User: Which surface of this diguanylate cyclase does my nanobody cover? Numbering is sequential along each chain, with no antibody scheme.

Target: MLMIDVDHFKTINDEDGHEAGDRALRGLAQTLGQTVRATDLAGRWGGEEFLVICPETGPGGALTLAETLRGRVEGADFGLPRRVTVSIGVASSHAGIALDALLRDADAALYRAKAAGRNRVATTRPSAEPAG

Starting nanobody: QVQLQQSGGGLVQAGGSLRLSCAASGRTEGRISSGWFRQAPGKEREFVGGILLLIGRTTYADSVRGRFTISRDDAKATVYLQMNSLKPEDTAVYYCATGDLSRRRAFFEDGLIWGQGTQVTVSS

A model of the two together, with the target as the first chain:
């Protein structure tokens, strides 16, 4: 699962206009559609936030997909005066994880990508340390 | 296969409140997100707010933040838009939309499942 947010989207709107923001969102949506597999599901759930669900992709594959997408967005020409980038949080299913926990993990990973400087992929760290 | 039925709306004075409903029927288990959009006369459709259904996370357009609240009733597969402190500028046709995992391109404009729209009119 990938949670994706357009970096500095407010700046794009404020400095380049709302039509530029709309072009950035359409460009991202097109890039997503061209990058995901036929079995993957992708879409926008918020104003500038997107979600990809990879039901037949393991943890390594999900990370590879996220990095491919990030790189394609960074390299794409959306016809805008500034380069558009995304931050991506990746969380992967493991035995016993509920879908809501997976979504929270992806959201937390997205926050870490933004905090680390944006234009990057972050994952959840395994919660492997035992108490005490 | 998911169908959306909107209800609520109508005429209200400025400062008033309304609650819109968006009831989903059919195969509702694939719904992952829901959103509200509006279109005022002579203007393009604009995003109002959205909710990620499994975790309840919401987001709102700046123009409505603090006045509008999205909530849900999972047992009824229904999403609500509570609109408080309404202004004449909020006058529009309001549409709910949902992203459904059963549809290819579930979240793009042409892949969303849309409700029929409901008129909200705020008089000054």
């Amino acid at each position: 699962m990938l949670m994706i947010d357009v970096d500095h989207f407010k700046t794009i709107n404020d400095e380049d206009g709302h039509e530029a923001g709309d072009r950035a969102l359409r460009g991202l949506a097109q890039t997503l559609g061209q990058t995901v597999r036929a079995t993957d599901l992708a879409g926008r759930w918020g104003g500038e936030e997107f979600l990809v669900i990879c039901p037949e992709t393991g943890p390594g594959g999900a990370l590879t997909l996220a990095e491919t997408l990030r790189g394609r967005v960074e390299g794409a020409d959306f016809g805008l005066p500034r380069r558009v980038t995304v931050s991506i949080g990746v969380a992967s299913s493991h035995a016993g994880i509920a879908l809501d926990a997976l979504l929270r993990d992806a959201d937390a990973a997205l926050y870490r990508a933004k905090a680390a400087g944006r234009n990057r992929v972050a994952t959840t760290r395994p919660s492997a340390e035992p108490a005490g | 296969q998911v169908q959306l039925q909107q209800s609520g709306g109508g005429l209200v004075q400025a400062g008033g409140s309304l609650r819109l409903s968006c009831a989903a029927s059919g195969r509702t288990e694939g719904r992952i997100s829901s959103g509200w959009f509006r279109q005022a006369p002579g203007k393009e459709r604009e995003f109002v707010g959205g909710i990620l259904l499994l975790i309840g996370r919401t987001t709102y357009a700046d123009s409505v933040r603090g006045r509008f609240t999205i909530s849900r009733d999972d047992a009824k597969a229904t999403v609500y838009l509570q609109m408080n402190s309404l202004k004449p500028e909020d006058t529009a046709v309001y549409y709910c939309a949902t992203g459904d995992l059963s549809r290819r391109r579930a979240f793009f404009e042409d892949g969303l499942i849309w409700g029929q729209g409901t008129q909200v009119t705020v008089s000054s």

Reply: It covers the strand and loop from target Leu41 to Gly47, neighbouring strand residues, and the helix from Leu99 to Asp107. All structures and effects here are model predictions, untested by experiment. Each step is compared with the parent, the best design so far.

User: Where does a variant with binder replacements p.Leu54Lys, p.Gly56Asn and p.Gly99Leu stand relative to the parent?

Reply: Binder Leu54 in CDR2 touches target Leu99 and Leu103; neither glycine has a steady contact. The variant is predicted far ahead and becomes the parent. Lys54 adds target Asp100, Asn56 stays free, and binder Leu99 in CDR3 reaches target Leu41 and Gly43. Extra packing may help, but no replacement can be credited alone.

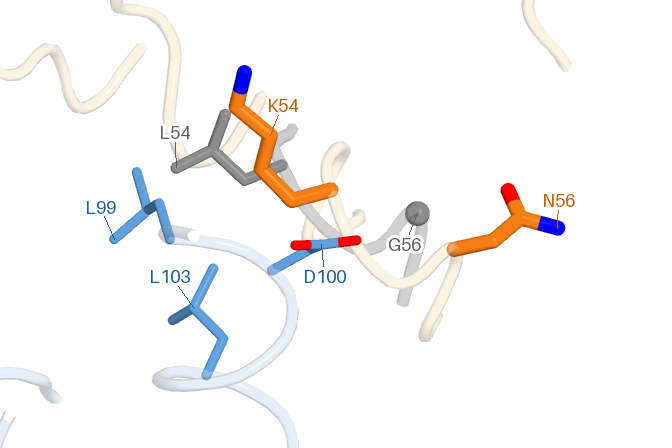
Replacements p.Leu54Lys and p.Gly56Asn, old side chains gray and new orange, with target Leu99, Asp100 and Leu103 in blue. Each close-up shows one of several predicted models, with close polar atoms joined by dashes; the text counts only contacts that most of the models share.

User: Does p.Leu52Met disrupt association?

Reply: Binder Leu52 in CDR2 rests against target Met3 and Trp45. Yes, predicted association is severely disrupted, so the parent stays. No reliable binding arrangement emerges; perhaps this nonpolar spot needs leucine's particular shape.

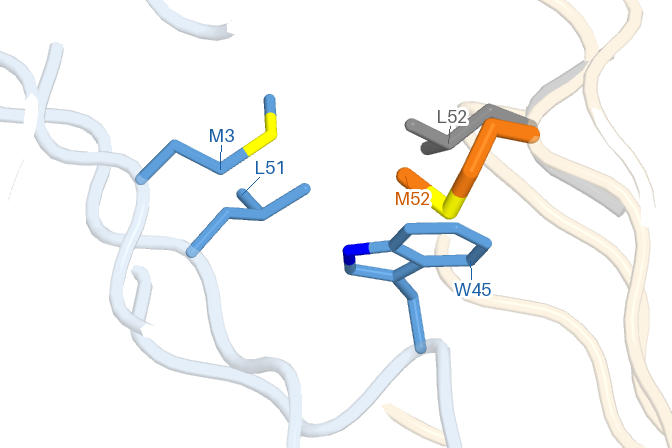
Replacement p.Leu52Met, overlaid on the parent's pose, with target Met3, Trp45 and Leu51.

User: How do p.Ile55Phe, p.Leu99Phe and p.Leu101Pro affect the favourability of binding?

Reply: Binder Ile55 in CDR2 meets target Asp100, Leu103 and Arg104. In CDR3, Leu99 meets target Leu41 and Gly43, while Leu101 grazes target Leu41, Ile53 and Leu99. Predicted favourability drops sharply. The model cannot place this variant confidently. The rings may crowd the interface, or proline may distort the loop.

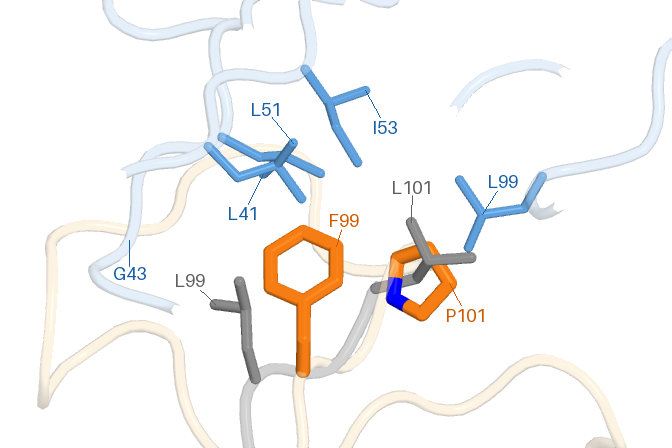
Replacements p.Leu99Phe and p.Leu101Pro with target Leu41, Gly43, Leu51, Ile53 and Leu99.

User: Does p.Leu101Val improve binding?

Reply: Binder Leu101 has only those glancing contacts. Yes, predicted binding improves, and this becomes the parent. Val101 just brushes target Leu41, while binder Arg105 gains a hydrogen bond to the target's Asp40 backbone. A smaller side chain may let CDR3 settle better.

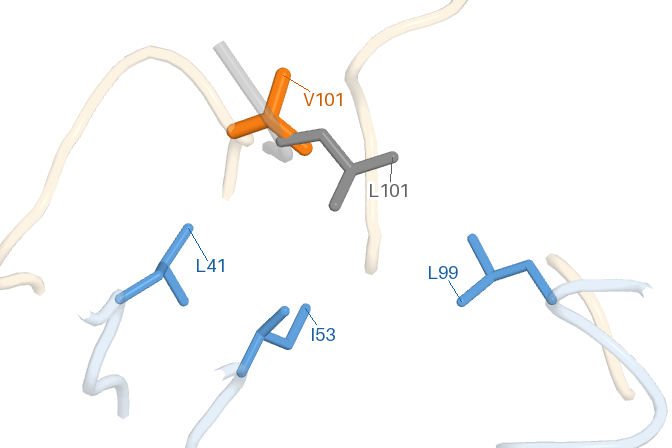
Replacement p.Leu101Val with target Leu41, Ile53 and Leu99.

User: Briefly: p.Leu99Thr and binding?

Reply: Binder Leu99 now lies against target Gly43 and Leu51. The replacement greatly impairs predicted binding. Thr99 only skims target Arg44, although binder Ser33 gains contact with target Trp45. Threonine is probably too short and polar for this patch.

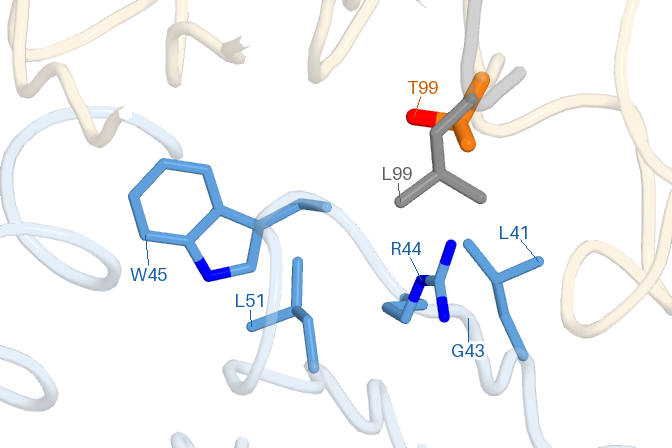
Replacement p.Leu99Thr with target Gly43, Arg44 and Leu51.

User: Is p.Arg57Tyr an upgrade over the parent?

Reply: Binder Arg57 in CDR2 lies against target Trp45 and forms salt bridges with target Glu49 and Asp107. No, it is a large predicted downgrade. No dependable pose results, plausibly because neutral tyrosine cannot balance those acidic groups.

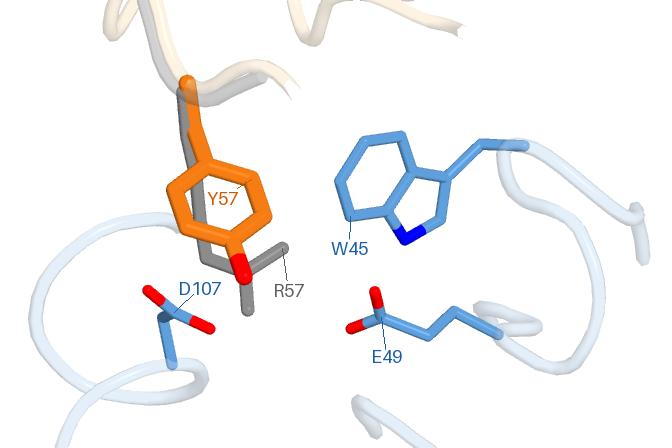
Replacement p.Arg57Tyr, overlaid on the parent's pose, with target Trp45, Glu49 and Asp107.

User: Where does p.Ile55Leu stand against the parent?

Reply: Binder Ile55 sits on the target helix at Asp100, Leu103 and Arg104. The variant is predicted far behind. Leu55 trades target Asp100 for Asp107. Despite new contacts elsewhere, binder Arg104 and Arg105 lose hydrogen bonds to the target backbone at Ala42 and Asp40. Moving the side chain's branch may shift the whole nanobody.

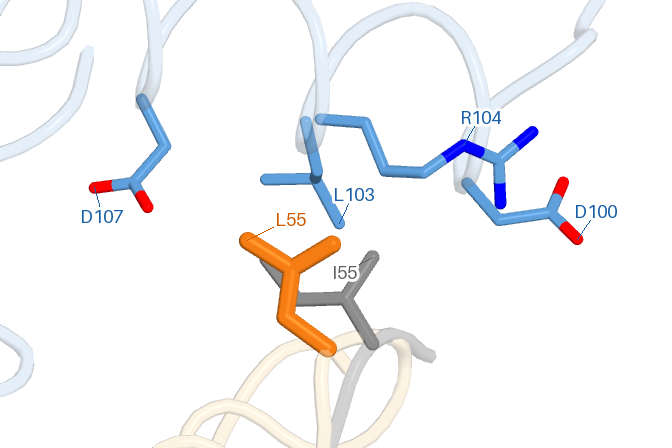
Replacement p.Ile55Leu with target Asp100, Leu103, Arg104 and Asp107.

User: Do p.Gly50Ala, p.Arg57Leu and p.Leu99Gln disrupt association?

Reply: Binder Gly50 in CDR2 grazes target Trp45, Arg57 pairs with target Glu49 and Asp107, and Leu99 covers target Gly43 and Leu51. Yes, predicted association is badly disrupted. The pose is uncertain. Losing the charge and making a nonpolar contact polar could both hurt, but their effects cannot be separated.

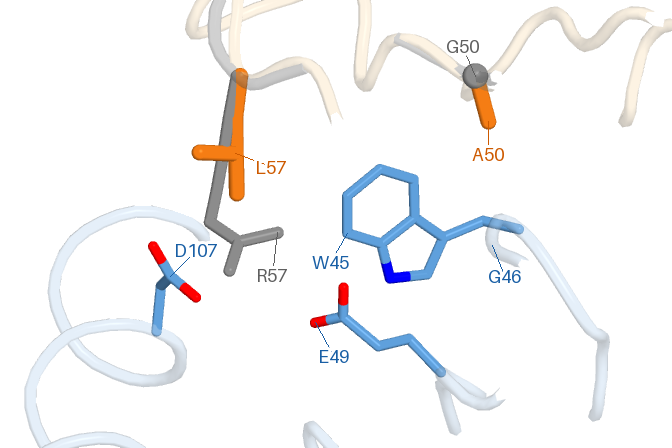
Replacements p.Arg57Leu and p.Gly50Ala, overlaid on the parent's pose, with target Trp45, Gly46, Glu49 and Asp107.

User: How does p.Leu99Met affect the favourability of binding?

Reply: The parent's Leu99 contacts target Gly43 and Leu51. Predicted favourability is about unchanged, and leucine stays. Met99 lies along target Gly43, Arg44 and Trp45. Unlike threonine, it seems long and nonpolar enough to find comparable packing.

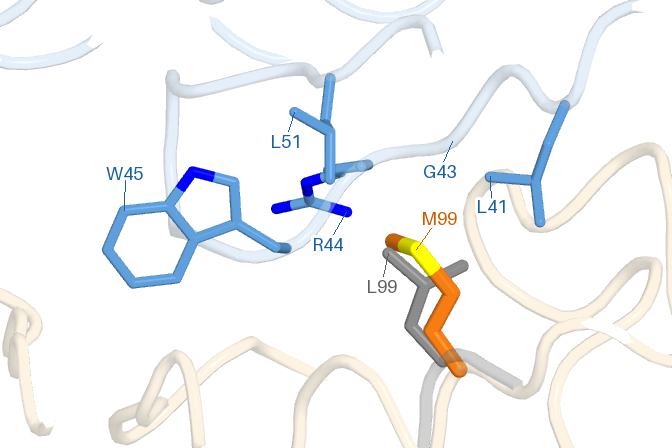
Replacement p.Leu99Met with target Gly43, Arg44, Trp45 and Leu51.

User: Does p.Asp100Gln improve binding?

Reply: Binder Asp100 in CDR3 only brushes target Leu41. No, predicted binding is much worse. Gln100 brushes the same residue, so its own contacts do not explain this. Among other shifts, binder Arg104 and Arg105 lose hydrogen bonds to target Ala42 and Arg37, suggesting that aspartate supports the loop's shape.

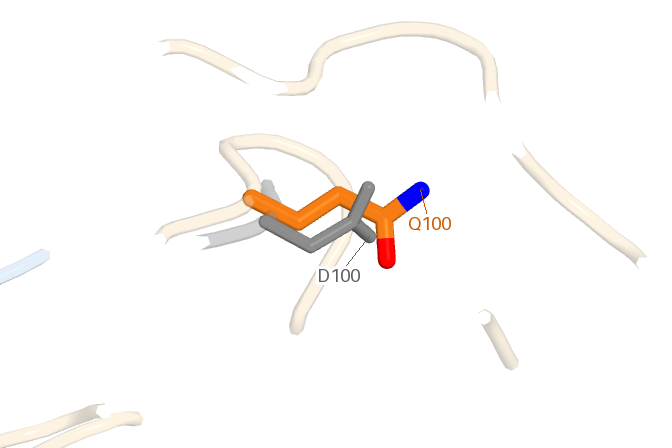
Replacement p.Asp100Gln, with no target residue near enough to draw.

User: Briefly: p.Ser33Gly, p.Leu52Ile and p.Arg103Phe, and binding?

Reply: Binder Ser33 in CDR1 skims target Trp45, Leu52 meets target Met3 and Trp45, and Arg103 in CDR3 skims target Leu41. Together the replacements strongly impair predicted binding. No trustworthy pose appears. Position 52 is suspect given the methionine result, but is not isolated here.

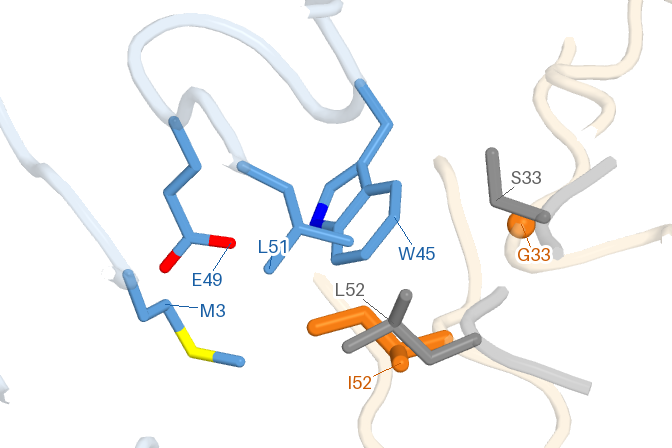
Replacements p.Leu52Ile and p.Ser33Gly with target Met3, Trp45, Glu49 and Leu51.

User: Are p.Ser33His, p.Arg103Tyr and p.Arg105Lys together an upgrade?

Reply: Binder Ser33 and Arg103 make those light contacts, while Arg105 hydrogen-bonds to the target backbone at Arg37 and Asp40. No, they are a steep predicted downgrade. His33 gains a hydrogen bond to target Trp45 and Tyr103 grazes target Leu41, but Lys105 loses arginine's bonds. Binder Arg104 and Ala106 also lose backbone pairing with target Ala42. These losses probably outweigh the gains, whichever replacement causes them.

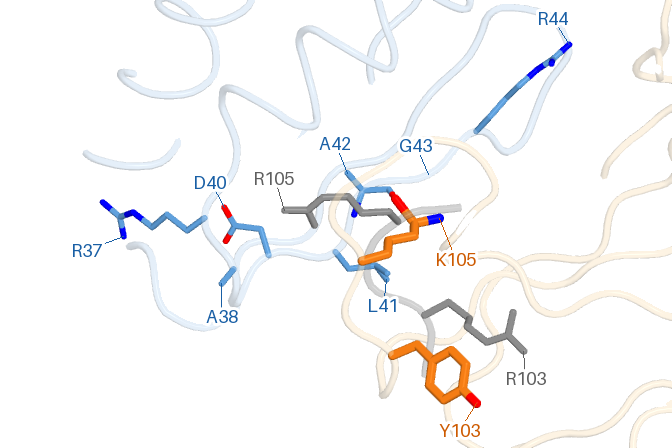
Replacements p.Arg105Lys and p.Arg103Tyr with target Arg37, Asp40, Leu41 and Ala42.

User: Where does p.Phe107Trp stand relative to the parent?

Reply: Binder Phe107 in CDR3 nestles between helix and strands, among target Ala29, Leu32, Ala42, Gly43 and Phe50. The variant is predicted to fall behind. Trp107 touches target Ala29, Gly33 and Ala42, with a backbone hydrogen bond to the last, but loses Leu32, Gly43 and Phe50. The larger ring may not fit as deeply.

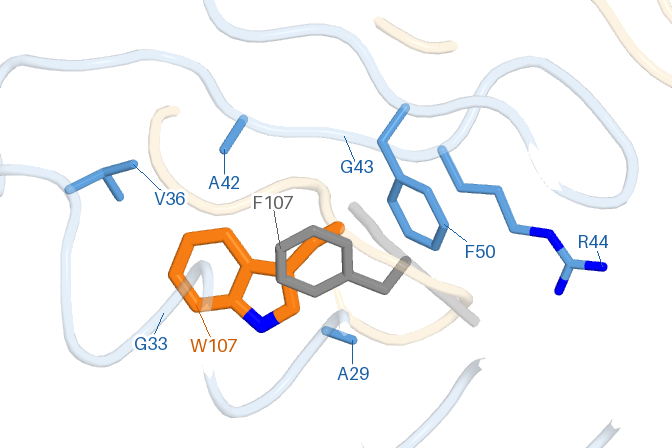
Replacement p.Phe107Trp with target Ala29, Gly33, Ala42 and Phe50.

User: Does p.Phe107Leu disrupt association?

Reply: Binder Phe107 fills that same nonpolar pocket. No, predicted association is essentially unaffected, and the parent stays. Leu107 keeps the same partners, so an aromatic ring seems unnecessary. Binder Val101 gains packing against target Leu41, while binder Phe108 loses target Leu25 and Arg44.

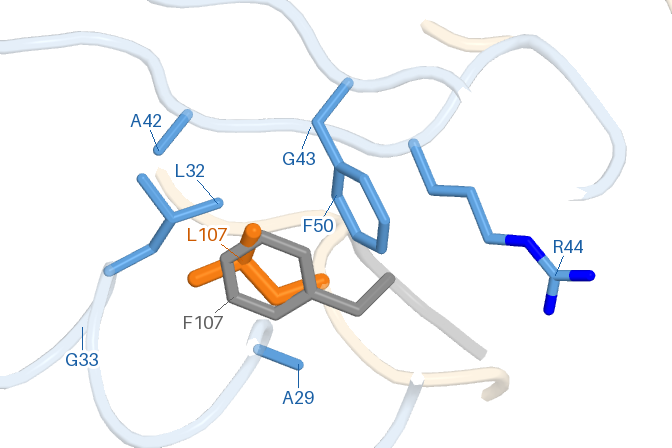
Replacement p.Phe107Leu with target Ala29, Leu32, Ala42, Gly43 and Phe50.

User: How do p.Ser33Asp, p.Gly50Arg and p.Phe107Val affect the favourability of binding?

Reply: Binder Ser33 and Gly50 lightly touch target Trp45, and binder Phe107 occupies the pocket. Predicted favourability falls steeply. Without a credible pose, the cause is unclear: charge and bulk beside the tryptophan may hurt, or valine may underfill the pocket.

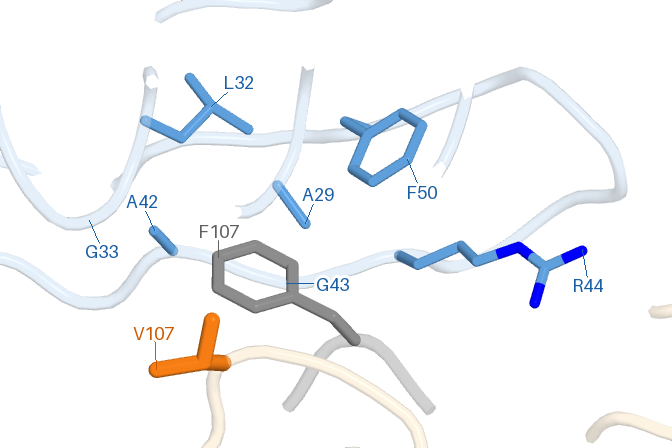
Replacement p.Phe107Val, overlaid on the parent's pose, with target Ala29, Leu32, Ala42 and Phe50.

User: Which design is best overall?

Reply: The one carrying p.Leu54Lys, p.Gly56Asn, p.Gly99Leu and p.Leu101Val. It is predicted to bind far better than the start, with a confidently modelled interface.

Final nanobody: QVQLQQSGGGLVQAGGSLRLSCAASGRTEGRISSGWFRQAPGKEREFVGGILLKINRTTYADSVRGRFTISRDDAKATVYLQMNSLKPEDTAVYYCATLDVSRRRAFFEDGLIWGQGTQVTVSS

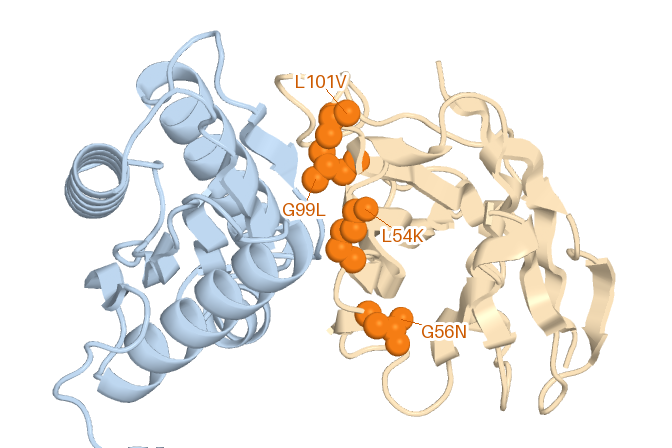
The final complex, target pale blue and binder pale orange, with side chains that differ from the start as orange spheres.

User: What does this target want from a binder?

Reply: In CDR2, the predictions favour Leu52 against target Met3 and Trp45, Ile55 on the helix, and positively charged Arg57 by target Glu49 and Asp107. Binder Lys54 also meets the helix, though its individual contribution is unknown.

In CDR3, they favour leucine or methionine at 99, aspartate at 100, valine over leucine at 101, and phenylalanine or leucine at 107. They also favour keeping the hydrogen bonds from binder Arg104, Arg105 and Ala106 to the target backbone.

They disfavour a short polar residue at binder position 99, tryptophan at 107, and losing the charge at 57. Even conservative replacements at 52 and 55 carry large predicted costs, so shape appears to matter there as well as hydrophobicity.